The binder covered a largely nonpolar stretch of helices and adjoining loop on its target, a helix-turn-helix domain protein from Neisseriales. It was a minibinder of 63 residues that met this surface with two helices.

Target sequence: MPKRNLLKLSPLPIEARFALEALGERITQARKERRLSQREVAEMLGISKTTYVSIEHGRDSAQIGHYARAVWLLDVPGTFLPVPEDDVLALEKGKP

Starting binder sequence: SPGMTASEYAVRTAIALELLDTLIEMGEAAGNPEKARYYRRLFDRVARDFERIYPRMKAREAQ

Structure prediction before any mutation:
Amino acid sequence: MPKRNLLKLSPLPIEARFALEALGERITQARKERRLSQREVAEMLGISKTTYVSIEHGRDSAQIGHYARAVWLLDVPGTFLPVPEDDVLALEKGKP
Amino acid sequence: SPGMTASEYAVRTAIALELLDTLIEMGEAAGNPEKARYYRRLFDRVARDFERIYPRMKAREAQ
């Protein structure tokens, strides 16, 4: 089932850390594009600046809701979700 | 290697789907059906891509 239970298959392994770091980077970019400071976003979200900084670094793994709220507030583009194109293209072309 | 492993792809997908499910619920709770539909479209695309791509990645890694 690809929908809601995939997180149970991978309790905080290194791959989860990489994924959250990538999400945090996209959140950082969206904030900078809006010219907002980390403090300002933290205030808008009702969380501490320290907690918000952890989100941008992908270090708040227990709190997917904080990431969701940041994505919502900053209108983070859906491009934060792509599979790396090189792998997809290689598979679709049938080349190693 | 520039490629993502099947395990990395599965974990990224799981996190993305959980995030998108949360965003859909937020859109519904906020009475914003346009955003809820947007995140639903993304959810469905991510799930569909995973079902198509993941088996191919696993097969490639087995070789």

All structures and outcomes here were computed, so they are plausible predictions that no experiment has verified. Each round changed the reference, meaning the best binder so far, beginning with the starting design.

## Round 1: T22W

Binder T22, in the first helix, rested against target A68. The T22W variant was predicted to bind on par with the reference. Tryptophan also reached target I64 and G65, but a distant contact with target V88 disappeared, and covering more surface locally brought no net gain.

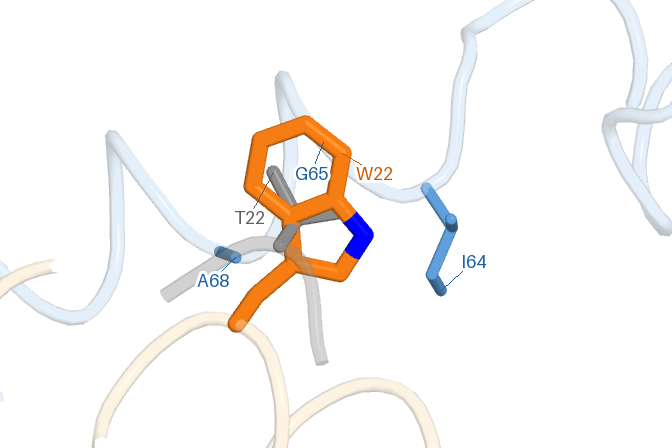
T22W beside target I64, G65 and A68, with the old side chain gray, the new one orange and target residues blue. Only one of the repeated predictions is pictured each time, with dashes for its possible hydrogen bonds; the text counts only contacts that most of the models share.

## Round 2: Y39M

Binder Y39, in the second helix, leaned on target W72. Y39M was expected to weaken the complex. Methionine found no lasting contact, suggesting that a flexible chain could not replace a flat ring against the tryptophan.

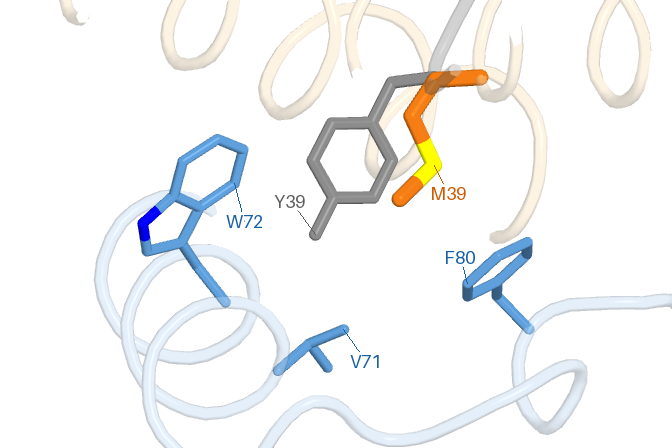
Y39M with target V71, W72 and F80.

## Round 3: R12K

Binder R12, in the first helix, lay against target A19. R12K came out as probably indistinguishable from the reference in predicted binding. Lysine kept that contact and added target P82, so either long, positive side chain apparently served.

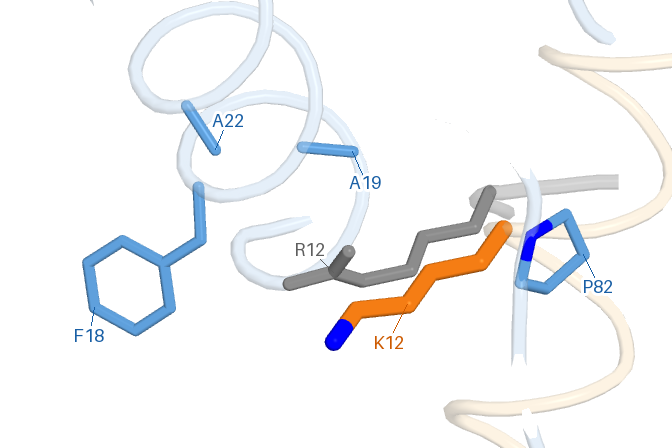
R12K near target A19 and P82.

## Round 4: E18R+D21E+Y38Q+F50L

Binder E18 touched target I64, and binder Y38 hydrogen-bonded to the backbone of target G78; the other two residues had no steady partners. The variant was predicted to bind more weakly than the reference. Glutamine lost the hydrogen bond, and the new arginine sat near target R4. Repulsion between these positive charges may have contributed, though no change was tested alone.

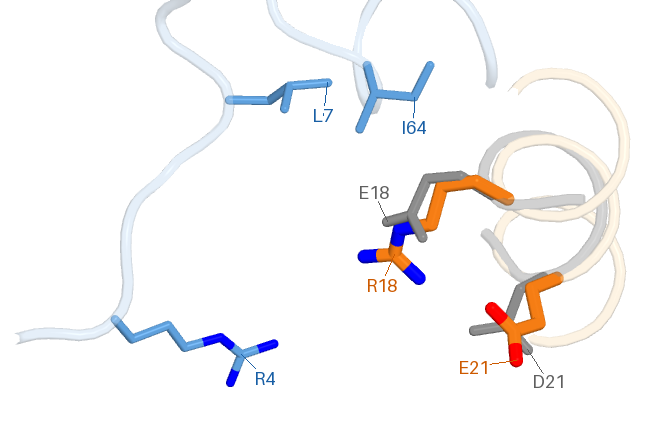
E18R+D21E near target R4, L7 and I64.

## Round 5: E8T+A14L+E18R+Y39R

Binder E8, E18 and Y39 met target E15, I64 and W72 respectively, while binder A14 grazed target L6 and L7. Together the changes were expected to weaken the complex greatly. The binder shifted: threonine still met target E15, but leucine had no stable contact and both arginines only brushed the old partners. Losing the ring at binder position 39 plausibly hurt, as in round 2, but the blame could not be divided.

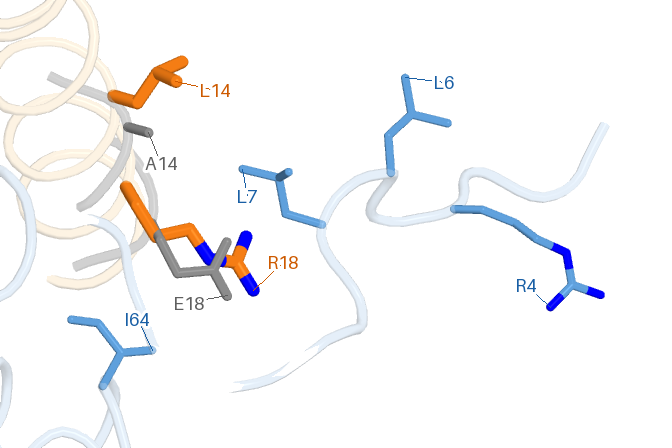
E18R+A14L with target R4, L6, L7 and I64.

## Round 6: S7E+L23I+K35E+F43Y

Binder L23 nestled among target A68, V71 and W72, and binder K35 also met that tryptophan. Binder S7 skimmed target E15, while binder F43 had no steady partner. The combination was modelled as probably looser than the reference. Isoleucine traded target V71 for F80, and the new glutamates touched target E15 and hydrogen-bonded to target W72. Altered nonpolar packing may have outweighed those additions.

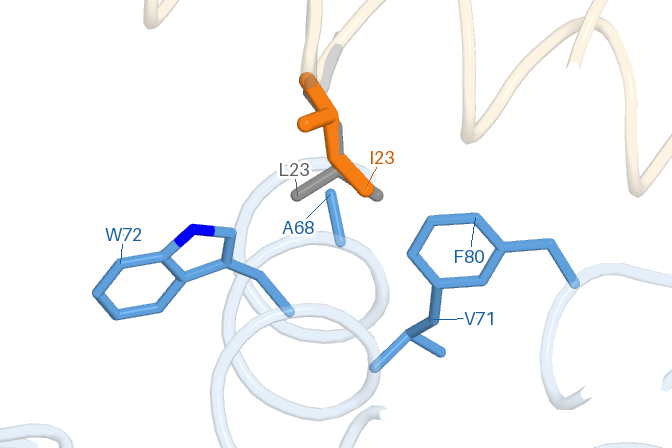
L23I among target A68, V71, W72 and F80.

## Round 7: L23S

Binder L23, the first-helix partner of target A68, V71 and W72, now changed alone. The L23S variant was predicted to bind more weakly than the reference. Serine hardly reached the patch, and the binder shifted. A small polar side chain probably left this greasy surface poorly covered.

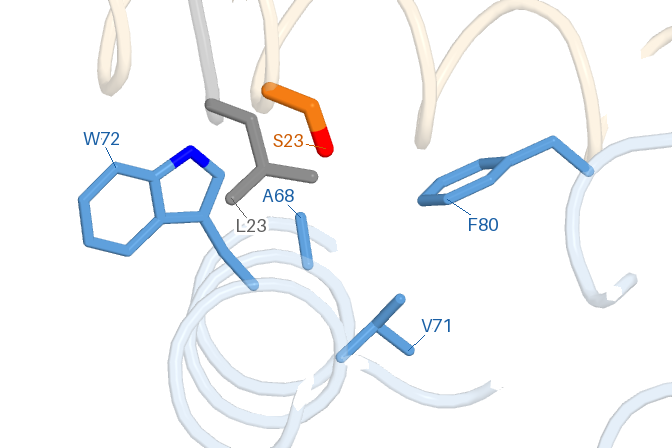
L23S among target A68, V71, W72 and F80.

## Round 8: I15V

Binder I15, in the first helix, pressed against target L7 and A16. I15V was expected to strengthen the complex, and the variant became the reference. Valine met target A19 instead, while binder V11 gained target L6, and binder T13 and A14 gained target P2. Removing one carbon may have let the target's N-terminal segment settle against the helix.

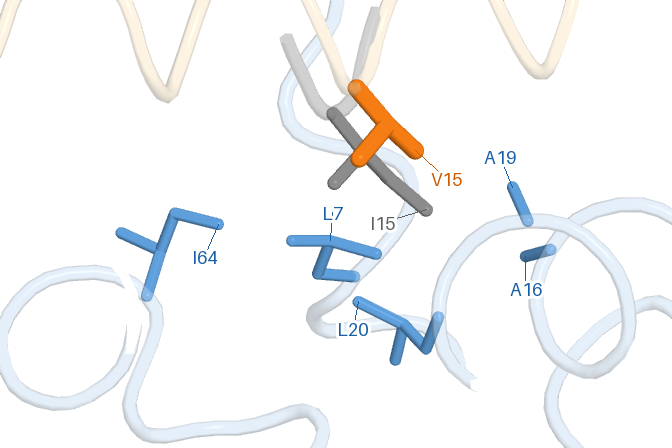
I15V with target L7, A16 and A19.

## Round 9: S7K+E18D+K35R+R56M

Binder S7 grazed target E15, binder E18 and K35 touched target I64 and W72 respectively, and binder R56 hydrogen-bonded to the backbone of target E92. The set was modelled as probably tighter than the reference, and all four changes were carried forward.

Aspartate formed a salt bridge with target R4 and a hydrogen bond to the backbone of target N5. Arginine stayed against target W72, bonded to its backbone and paired with target D75. Lysine lay against target E15, while methionine made no steady contact. The new charge pairs offered a likely explanation, although no single change could be credited.

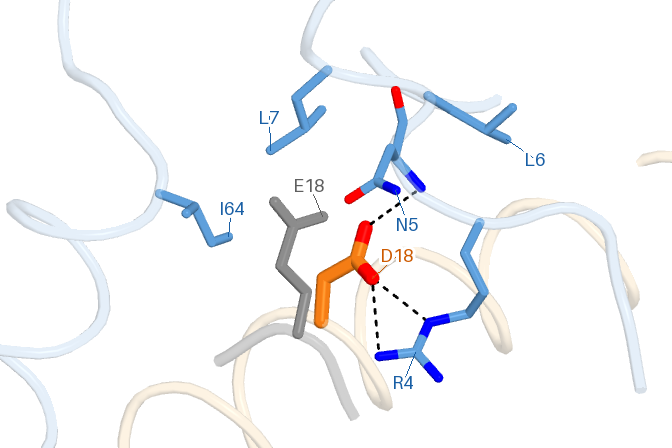
E18D near target R4, N5 and I64.

## Round 10: F50R

Binder F50, in the second helix, by now lay against target M1 and P2. The F50R variant was predicted to bind more weakly than the reference. Arginine held neither, and binder T13 and A14 also lost target P2. The phenyl ring had probably given the target's N-terminus a nonpolar seat.

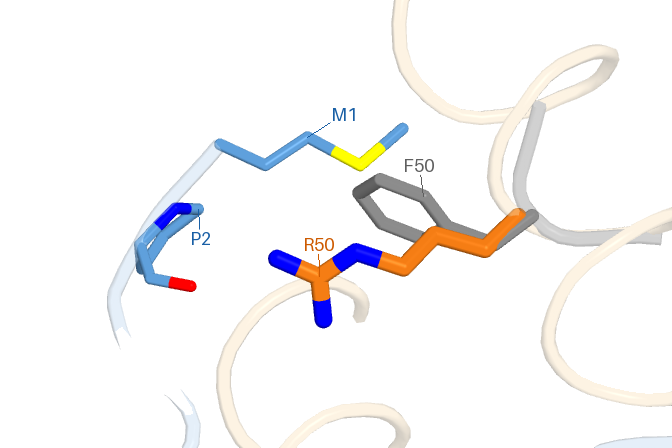
F50R beside target M1 and P2.

## Round 11: T13Y

Binder T13, in the first helix, touched target P2. T13Y was expected to weaken the complex. Tyrosine reached both target M1 and P2, but binder L17 lost them, along with its backbone hydrogen bond to target R4. The bulky ring seemingly gained contact at its neighbour's expense.

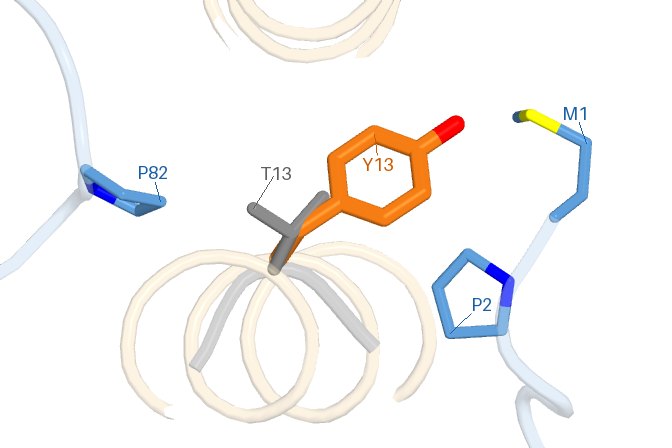
T13Y with target M1, P2 and P82.

## Round 12: E8Q

Binder E8, early in the first helix, rested against target E15. In predicted binding, E8Q was probably indistinguishable from the reference. Glutamine kept the contact, suggesting that the negative charge mattered little here.

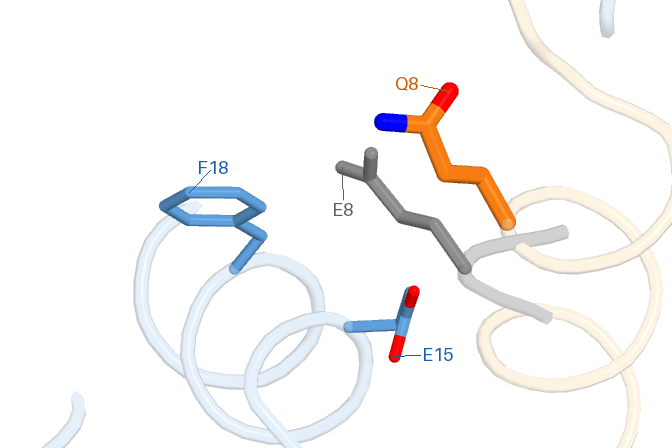
E8Q near target E15 and F18.

## Round 13: Y38R

Binder Y38, in the second helix, now lay against target E92, K95 and P96, hydrogen-bonding to the glutamate. The Y38R variant was predicted to bind more weakly than the reference. Arginine left these partners for a salt bridge with target D75, and binder L20 and L42 lost target L81. The charge pair apparently could not repay the lost packing.

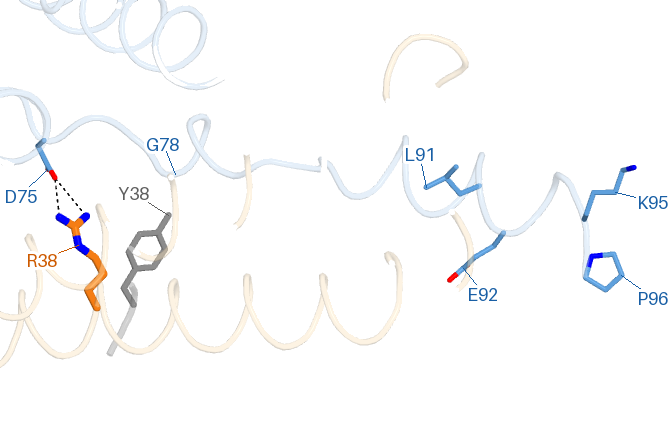
Y38R with target D75, E92, K95 and P96.

## Round 14: Y38W

The same binder tyrosine, lying against target E92, K95 and P96, became tryptophan. Y38W was expected to strengthen the complex and entered the reference. Tryptophan kept all three partners and added target L91, though the hydrogen bond was gone. A broad aromatic face probably mattered more here than the hydroxyl.

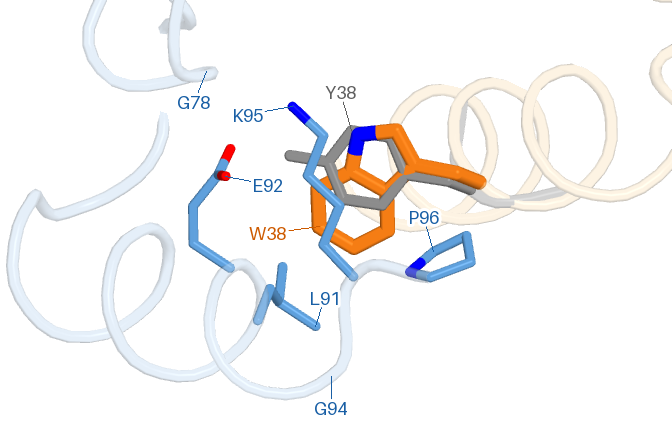
Y38W with target L91, E92, K95 and P96.

## Round 15: L17A+D18E+W38Y+R45S

Binder L17 touched target M1, P2 and R4, and binder D18 bonded to target R4 and N5. Binder W38 covered the target's C-terminal stretch, while binder R45 lay along target V83 and L91 and paired with target D87. The combination was modelled as probably far looser than the reference.

Alanine and tyrosine made only glancing contacts, and serine none that lasted. Glutamate, one carbon longer than aspartate, met target L7 and I64 without the polar bonds. Losing contacts at both ends of the target chain likely explained the large drop.

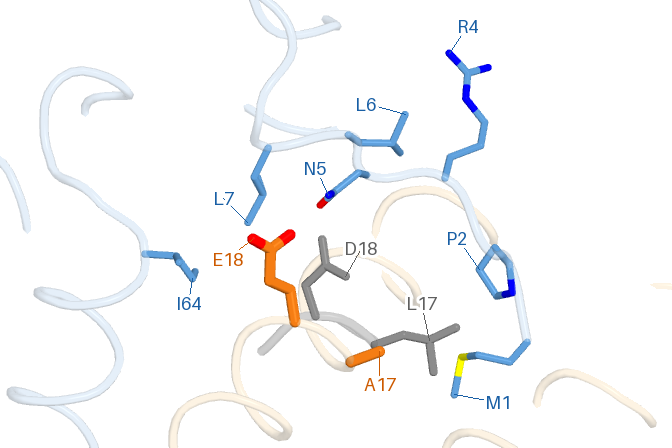
D18E+L17A with target M1, R4, N5, L7 and I64.

## Round 16: D18S+D21Y+M26N+R35Y

Binder D18 and D21 paired with target R4, binder M26 covered target A68, R69 and W72, and binder R35 held target W72 and D75. The variant was predicted to bind far more weakly than the reference. It could not be placed reliably, so its contacts were unknown. Removing salt bridges and a nonpolar contact together was a plausible cause.

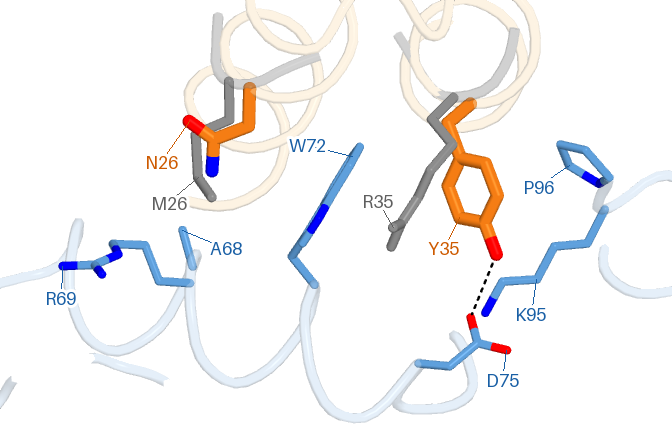
R35Y+M26N with target A68, R69, W72 and D75.

## Round 17: G27I

Binder G27, late in the first helix, just brushed target W72. G27I was expected to weaken the complex greatly. No trustworthy arrangement emerged, so contacts could not explain the result. A branched side chain may simply not have fitted where glycine lay beside the tryptophan.

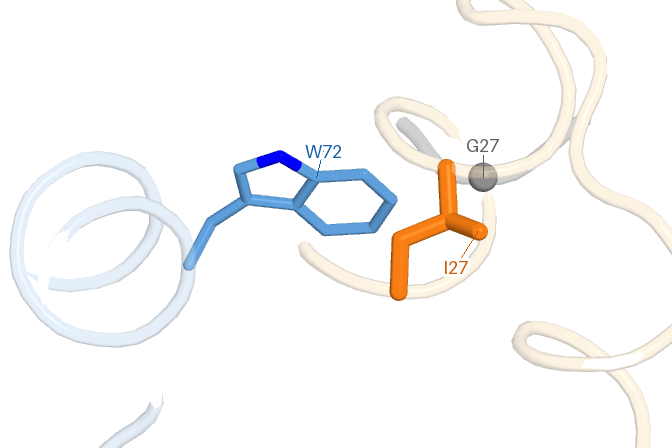
G27I, overlaid on the reference's pose, beside target W72.

## Round 18: E8D

Binder E8 still rested against target E15. E8D came out as probably indistinguishable from the reference in predicted binding. Aspartate kept the contact despite the nearby like charge, again suggesting a tolerant position.

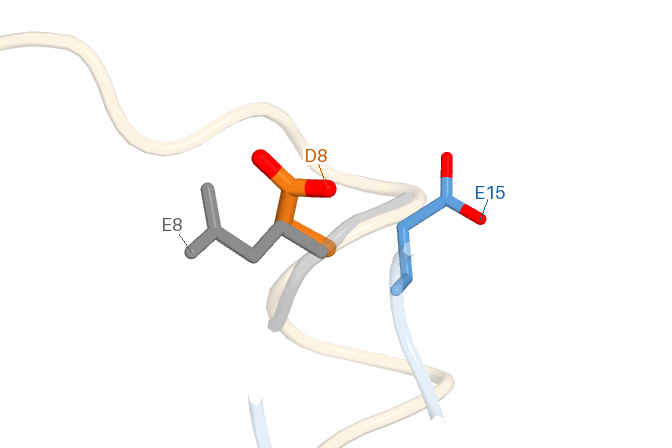
E8D beside target E15.

## The final design and what the target favored

The best design came from round 14 and carried S7K+I15V+E18D+K35R+Y38W+R56M. It was predicted to bind far better than the start, with a confidently modelled interface.

Final binder sequence: SPGMTAKEYAVRTAVALDLLDTLIEMGEAAGNPERARWYRRLFDRVARDFERIYPMMKAREAQ

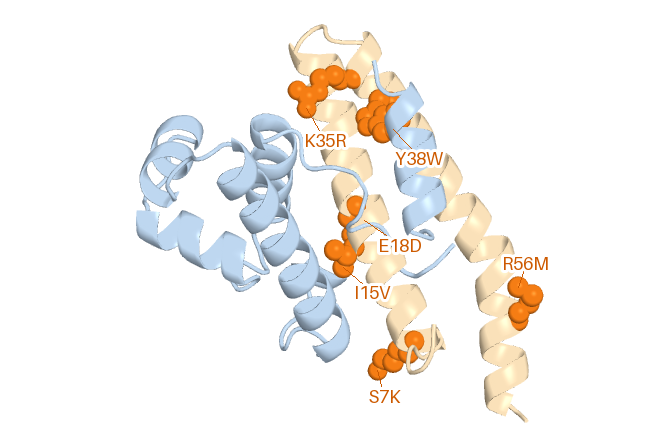
The final complex, with the target pale blue, the binder pale orange and side chains that differ from the start as orange spheres.

The predictions favored a nonpolar centre, with binder L19, L23, M26 and aromatic Y39 covering the patch around target A68 and W72, and glycine at binder position 27. Toward the target's N-terminus, they favored compact binder residues at 13 and 15, nonpolar L17 and F50, and a short acid at 18 facing target R4. Toward its C-terminus, they favored a broad aromatic ring at binder position 38, with binder R35 and R45 pairing with target D75 and D87. Support for binder positions 17, 18, 26, 35 and 45 came from combined changes, and for 19 from contacts alone.

Binder positions 8, 12 and 22 tolerated the single changes tried. The predictions argued against serine at 23, bulk at 13 or 27, replacing the rings at 38, 39 or 50 with flexible or charged chains, and, less certainly, a positive charge facing target R4.